The surface this binder covered was a patch of strands, loops and helix, with hydrophobic side chains set among acidic and basic ones. It belonged to a YbaB/EbfC family DNA-binding protein from Streptosporangiaceae, and the binder was an antibody Fv.

Here is the target: MTNFSPEHLRMESLEDLEEVVRQSEEALTLLGGVQSELAAVTGEGFGADGLARAVVDGVGRIQRITFEPRITRLDSHLIAEAATEAVRAAQEDAQRQNEELLRAATGGEPLTLDMDRARRQFEEIGEDLVRALRDLGDKA

And here is the starting design: VH: EVQLVQSGAEVKKPGESLKISCKGSGYDIIYHLIHWVRQAPGQRLEWMGSIDFLDSETAYNQKFKDRFVFSLDTSVSTAYLQISSLKAEDTAVYYCARQYWSFLDYWGQGTTVTVSS VL: DIQMTQSPSSVSASVGDRVTITCSASQGIDDYLNWYQQKPGKAPKLLIYHANRLQSGVPSRFSGSGSGTDFTLTISSLQPEDFATYYCQYNYDDVSTFGGGTKLEIK

Backbone model:
Amino acid sequence: MTNFSPEHLRMESLEDLEEVVRQSEEALTLLGGVQSELAAVTGEGFGADGLARAVVDGVGRIQRITFEPRITRLDSHLIAEAATEAVRAAQEDAQRQNEELLRAATGGEPLTLDMDRARRQFEEIGEDLVRALRDLGDKA
Amino acid sequence: EVQLVQSGAEVKKPGESLKISCKGSGYDIIYHLIHWVRQAPGQRLEWMGSIDFLDSETAYNQKFKDRFVFSLDTSVSTAYLQISSLKAEDTAVYYCARQYWSFLDYWGQGTTVTVSS
Amino acid sequence: DIQMTQSPSSVSASVGDRVTITCSASQGIDDYLNWYQQKPGKAPKLLIYHANRLQSGVPSRFSGSGSGTDFTLTISSLQPEDFATYYCQYNYDDVSTFGGGTKLEIK
């Protein structure tokens, strides 16, 4: 008859869970460490070879669009295209800065989070934990 | 790549004329001003003025309204600075520079002009 | 008419020093303030635009600050290649004004 030790199963299951928690806490601590820098990110972009300028925040929301005064010599269609180009360039600039800050904070390793994989890992650990608890209860 | 290439050095006598060229490449010229900037030997940069490729509109520093004429030829993407009735004090390096938004991001290599008897 | 007053006119410094150059406008100019570096026999090179934005390819030891009327260029740790003349410039629309320049020399 197997003498099933709760500490042995608990140690194996708890070590797996503790590793997931530790990895999650390390990621949250790392993100918290750069939060003030990320909050200060602004992107800048230009359209029509410098006649339009846009500034966006770190999530890409427009903060300001400014035109060099000579832009008014273009028709309205070209002005609209210039503004659109400037905003898109500003959003790309903000995204690039965010990625660079996160990369620097991880010591050169990109911070990548595969949400589908992370979800599957939590689901698998949860299922294993439930199964272990059920098996323990059945023997009791 | 954006480039501004100026014509070569000139040695002239007082009273003569010259025309400096500044050819732009790698960008759409109608969206940009070209600025002309002078620097006499050992001296500071002096803004001479600007010309707009879109409509040939010029703005001159008051000091340079007399004998200095800006012009352009859009078919060859080239701006020109013409100096007439040259004087010894016109001895300087003349730069062209492209305006992007509100700053001069690309400069020509400079054209050295020497006016001597 | 906007006048740009740049100071000091010259500064002697050693490699590794922190150097600060100032530029004052006669009236508010928002962030239309640029900084250029010029080495002997060469065209000026843009360093900083919009008062505090670093041009691509310029080392991070260069920084700009200020708005309105008072502006500063800072070199945090001077390198041998930084000995040059520095100019501030107000530029808006089709009109421009340069400061008088600051010559940075080896001590």

I'll number residues sequentially along each chain, without an antibody numbering scheme. Every structure and every effect you'll hear about was predicted, and none was measured.

At the start, the heavy-chain loops lay over the target's F46 to R53 and T66 to R73, while the light chain met its E44, F46, R53 and P69. Each round tested one change against the best design so far, which I'll call the reference.

We begin in CDR-H1. When Y to W at heavy-chain position 31 was introduced, predicted binding was essentially unchanged. The tyrosine had rested on the target's A48, D49 and L51, with a backbone hydrogen bond to R70. Tryptophan kept only L51 of these and reached L74, apparently an even trade. The reference stayed put.

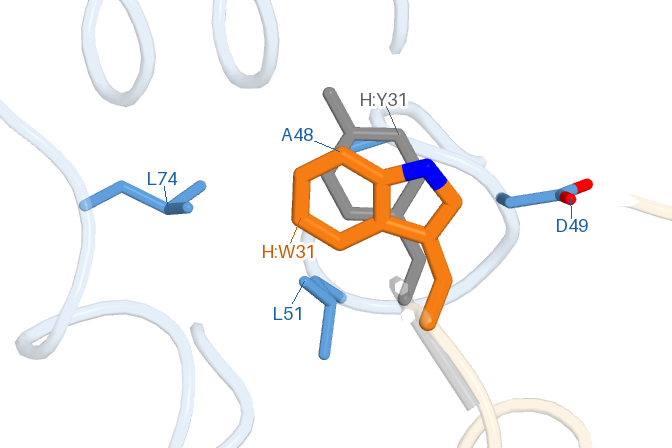
Y to W at heavy-chain position 31 near target A48, D49, L51 and L74, with the old side chain gray, the new one orange and the target blue. Here and below, any dashes link polar atoms that lie close in one sampled model; some don't hold up in repeat predictions, and the text doesn't count them.

Next, Q to E at heavy-chain position 99, in CDR-H3, was expected to lower affinity. The glutamine had only grazed the target's E68 and R70, and the variant could not be placed reliably. A negative charge near E68 may have been unwelcome, but that is a guess. Glutamine stayed.

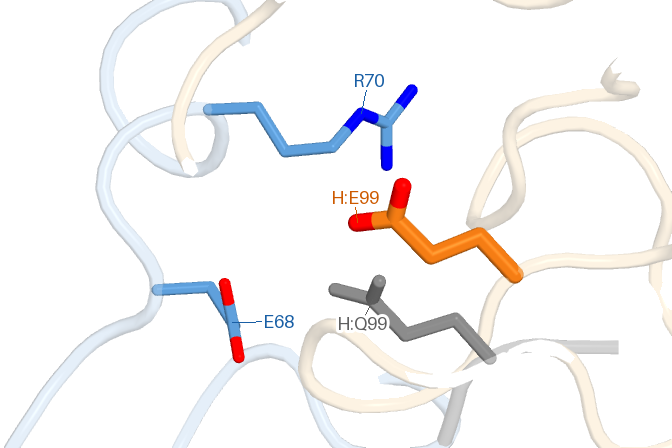
Q to E at heavy-chain position 99, with target E68 and R70.

Applied to CDR-L3, Y to F at light-chain position 92 was predicted to be neutral. Tyrosine had leaned on the target's P69, whereas phenylalanine, lacking the hydroxyl, found no lasting contact. That loss seemed to cost little in this design, and the change was not adopted.

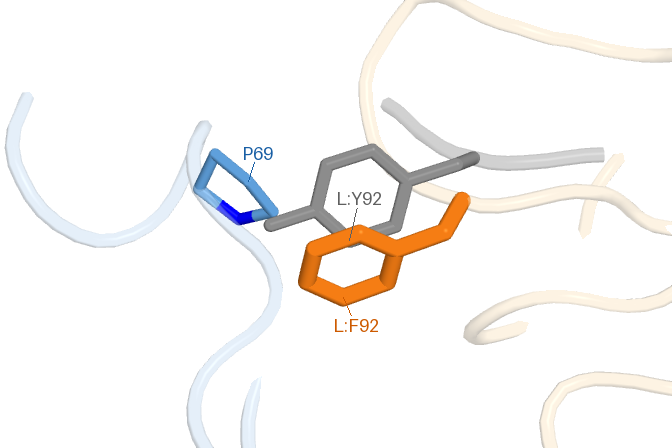
Y to F at light-chain position 92, with target P69.

Back in CDR-H3, F to W at heavy-chain position 103 weakened predicted binding. The phenylalanine had just brushed the target's F46. With tryptophan there was no trustworthy model of the complex, so I can only suggest that the larger ring crowded the loop. Phenylalanine remained.

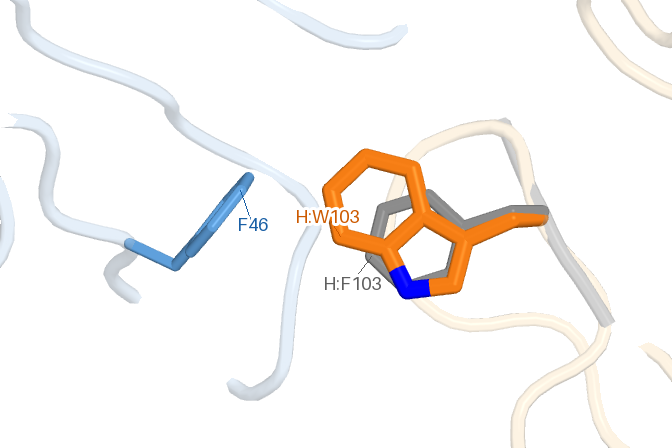
F to W at heavy-chain position 103 beside target F46, with the variant laid onto the earlier design's pose.

When Y to K at heavy-chain position 31 went into the reference, predicted binding improved greatly. Lysine gave up tyrosine's packing on the target's A48 and L51, but kept the contact with D49 and the backbone hydrogen bond to R70. It also formed a salt bridge with D49, which neither aromatic residue could offer, and this probably explains the gain. This design became the reference.

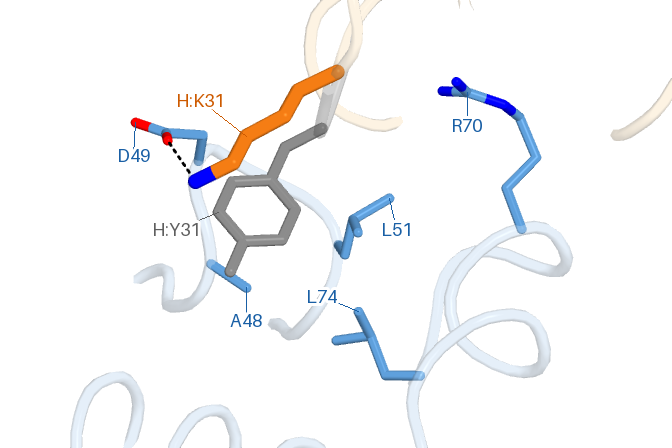
Y to K at heavy-chain position 31, with target A48, D49, L51, R70 and L74.

In CDR-L2, R to Y at light-chain position 53 was expected to reduce affinity. The arginine had hydrogen-bonded to the target's T42 and formed a salt bridge with E44, although it sat near a like charge, the target's own R53. Tyrosine lay against E44 and that target arginine, and hydrogen-bonded to the latter. The lost salt bridge and bonds to T42 seem to have been worth more, and arginine was kept.

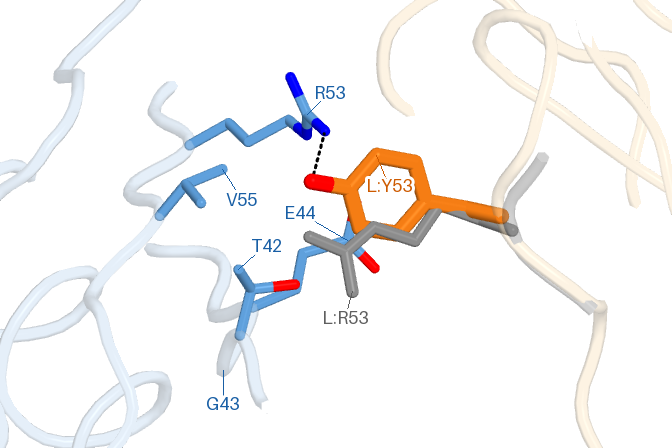
R to Y at light-chain position 53, with target T42, E44 and R53.

Applied to CDR-H3, W to R at heavy-chain position 101 was predicted to be highly detrimental. The tryptophan had nestled among the target's F46, L51, R53, T66, F67 and E68, and the arginine variant had no dependable binding pose. Presumably a flexible, charged side chain was a poor substitute for a ring in a partly hydrophobic site that already held an arginine. The change was dropped.

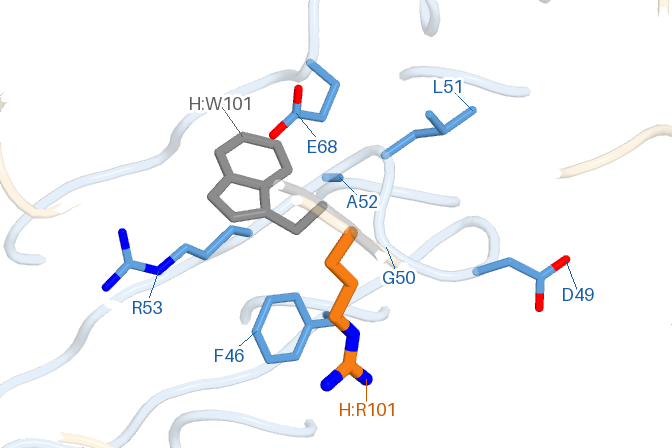
W to R at heavy-chain position 101, with target F46, L51, R53 and E68.

Next door, Y to K at heavy-chain position 100 sharply weakened modelled binding. Tyrosine had covered the target's F46, D49 and G50 and hydrogen-bonded to the G50 backbone. Lysine held on to nothing consistently, and heavy-chain H32 lost its contact with D49 as well. So having an acid nearby was not enough to suit a lysine, and the ring's packing was probably what mattered. Tyrosine stayed.

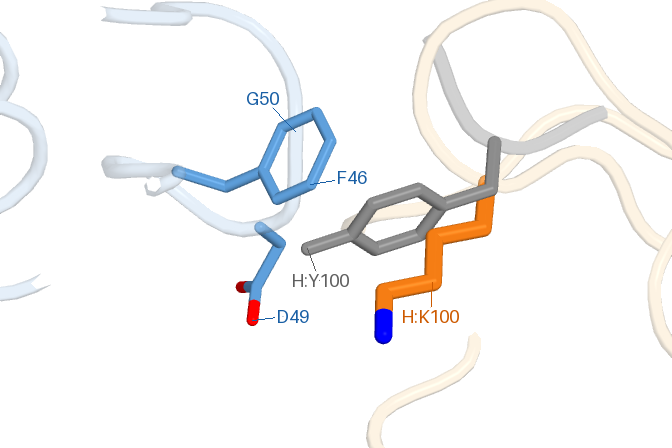
Y to K at heavy-chain position 100, with target F46, D49 and G50.

When F to M at heavy-chain position 103 was introduced, computed binding hardly moved. In this reference the phenylalanine sat against the target's F46, which methionine only skimmed. Taken with the tryptophan result, this suggests that avoiding extra bulk mattered more here than close packing. The reference was unchanged.

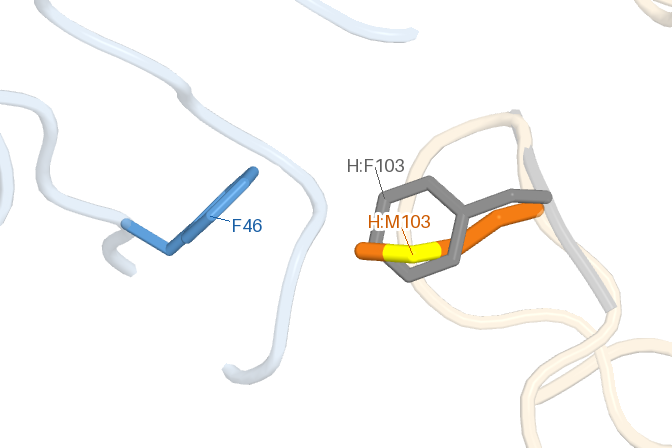
F to M at heavy-chain position 103, with target F46.

In the framework, Y to F at light-chain position 49 was expected to lower affinity. Tyrosine had touched the target's E44 and hydrogen-bonded to it, while phenylalanine settled on F46 instead. Light-chain H50 picked up a hydrogen bond to E44, yet that apparently did not make up for the missing hydroxyl in this design. Tyrosine was retained.

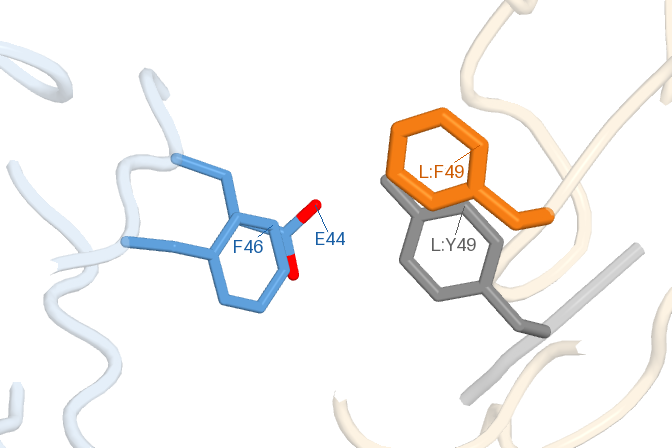
Y to F at light-chain position 49, with target E44 and F46.

Applied to CDR-H1, L to M at heavy-chain position 33 was predicted to make little difference. Both side chains rested against the target's R70, as you might expect of two nonpolar residues of similar size. Leucine remained.

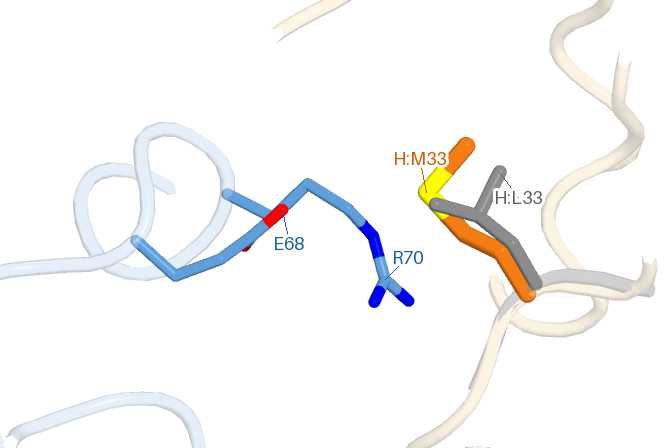
L to M at heavy-chain position 33, with target E68 and R70.

Y to F at light-chain position 92, tried again now that heavy-chain K31 was present, weakened predicted binding. Tyrosine was only just touching the target's P69, and phenylalanine again made no persistent contact. Elsewhere, light-chain Y49 lost its packing on the target's E44, and light-chain R53 a hydrogen bond to T42, while other contacts formed. These shifts don't clearly explain why a once neutral change now hurt. It was set aside.

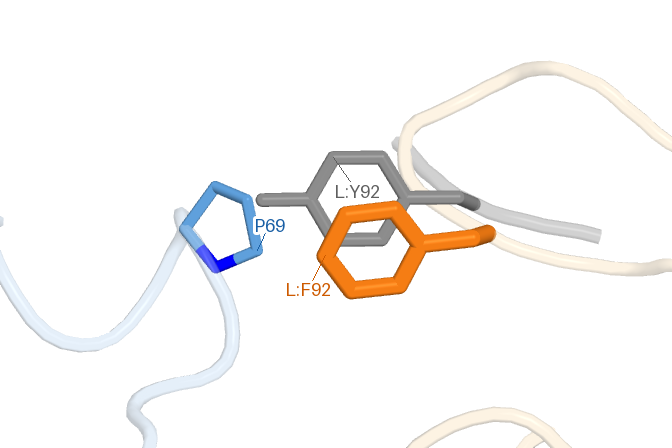
Y to F at light-chain position 92 in the design carrying heavy-chain K31, with target P69.

When W to F at heavy-chain position 101 was introduced, predicted binding rose markedly. Phenylalanine kept all of tryptophan's partners on the target and added G50 and A52, so the smaller ring probably seated itself better. The surroundings adjusted too. Light-chain D31 gained a salt bridge to the target's R53, and light-chain H50 engaged E44 and F46. Meanwhile, light-chain Y49 let go of E44, and heavy-chain D52 lost its salt bridge to R70. This became the reference.

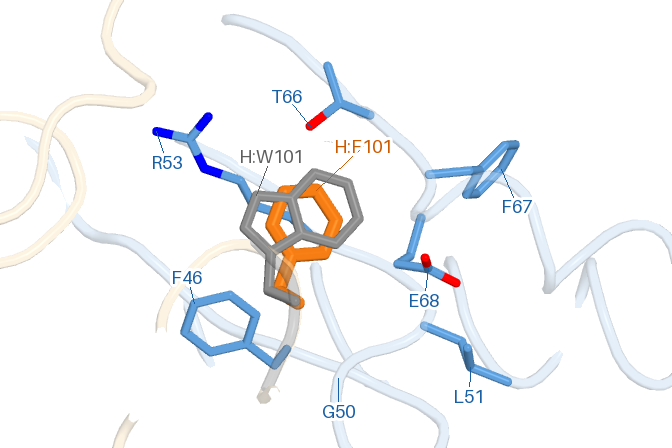
W to F at heavy-chain position 101, with target F46, G50, L51, R53, T66, F67 and E68.

F to L at heavy-chain position 101 was then expected to lower affinity drastically. Of phenylalanine's partners on the target, leucine reached only G50 and E68, and heavy-chain Y100 came away from F46. Being smaller and hydrophobic was evidently not enough. With arginine also faring badly, the site seemed to need a flat aromatic ring. Phenylalanine stayed.

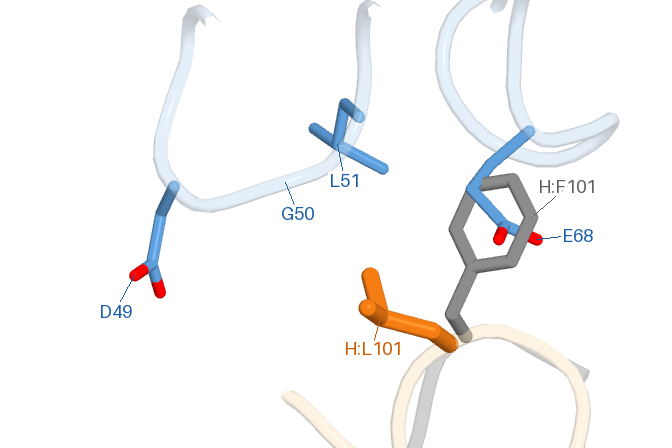
F to L at heavy-chain position 101 with target D49, G50, L51 and E68, the old binder laid onto the new pose.

Applied to this reference, Y to I at light-chain position 49 was predicted to be neutral. Tyrosine and isoleucine both lay against the target's F46. By now the tyrosine no longer bonded to E44, which may be why its hydroxyl could go without the earlier penalty. The change was not carried forward.

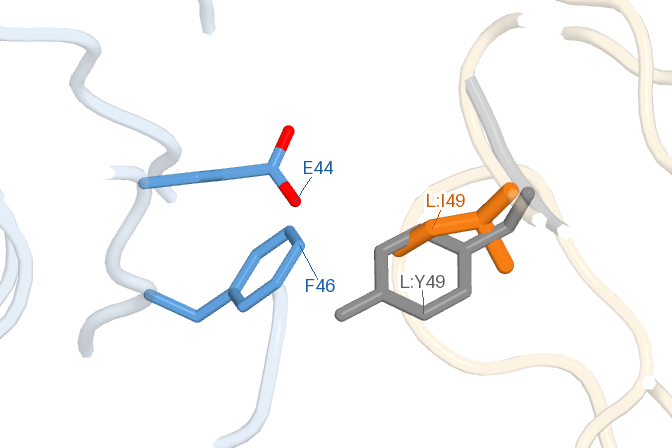
Y to I at light-chain position 49, with target E44 and F46.

In CDR-L3, D to W at light-chain position 94 left predicted binding about where it was. Aspartate had scarcely reached the target's R70, whereas tryptophan lay against it. Heavy-chain D52 and E57 also gained salt bridges, to the target's R70 and R73 respectively. The contacts don't tell us why this brought no benefit, and the reference stood.

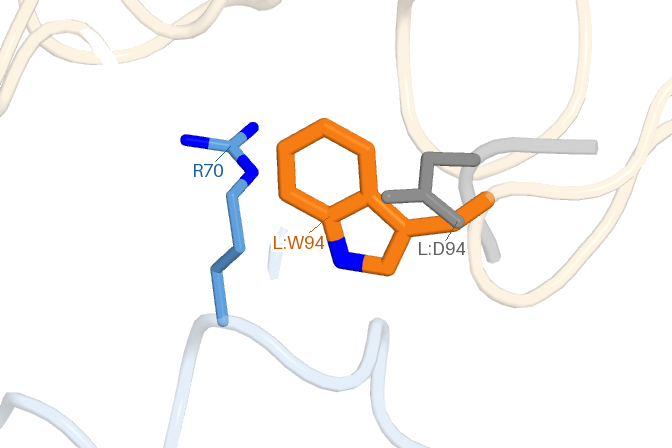
D to W at light-chain position 94, with target R70.

That left the best design with two changes, Y to K at heavy-chain position 31 and W to F at heavy-chain position 101. It was predicted to bind far better than the start, with a confidently modelled interface.

Here is its sequence: VH: EVQLVQSGAEVKKPGESLKISCKGSGYDIIKHLIHWVRQAPGQRLEWMGSIDFLDSETAYNQKFKDRFVFSLDTSVSTAYLQISSLKAEDTAVYYCARQYFSFLDYWGQGTTVTVSS VL: DIQMTQSPSSVSASVGDRVTITCSASQGIDDYLNWYQQKPGKAPKLLIYHANRLQSGVPSRFSGSGSGTDFTLTISSLQPEDFATYYCQYNYDDVSTFGGGTKLEIK

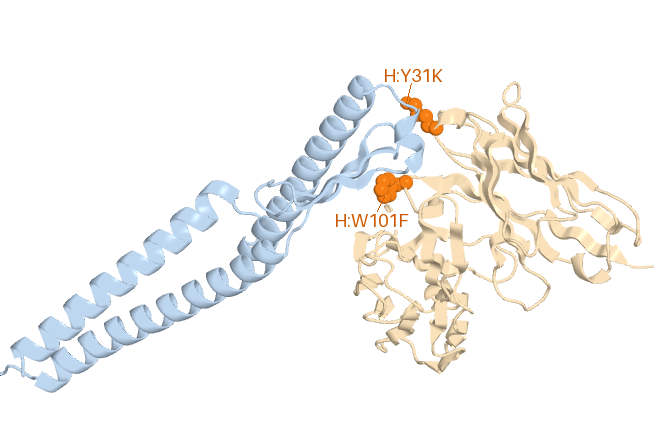
The whole final complex, with the target pale blue, the binder pale orange and the side chains that differ from the start as orange spheres.

So what did this target want? Above all, the predictions favored an aromatic ring at heavy-chain position 101, preferably phenylalanine, set among the target's F46, G50 to R53 and T66 to E68. Beside it, they favored tyrosine at heavy-chain position 100, covering the target's F46, D49 and G50.

Around that core they favored matched charges: lysine at heavy-chain position 31 for the target's D49, and arginine at light-chain position 53 for its E44 and neighboring T42. Heavy-chain D52 and D55 paired with the target's R73, and light-chain D30 and D31 with its R64, although those acids were never varied.

The predictions argued against a positive charge at heavy-chain position 100 or 101, leucine at 101, glutamate at 99 and tryptophan at 103. Tyrosine was the safer choice at light-chain positions 49 and 92, where the cost of replacing it appeared to depend on the rest of the design.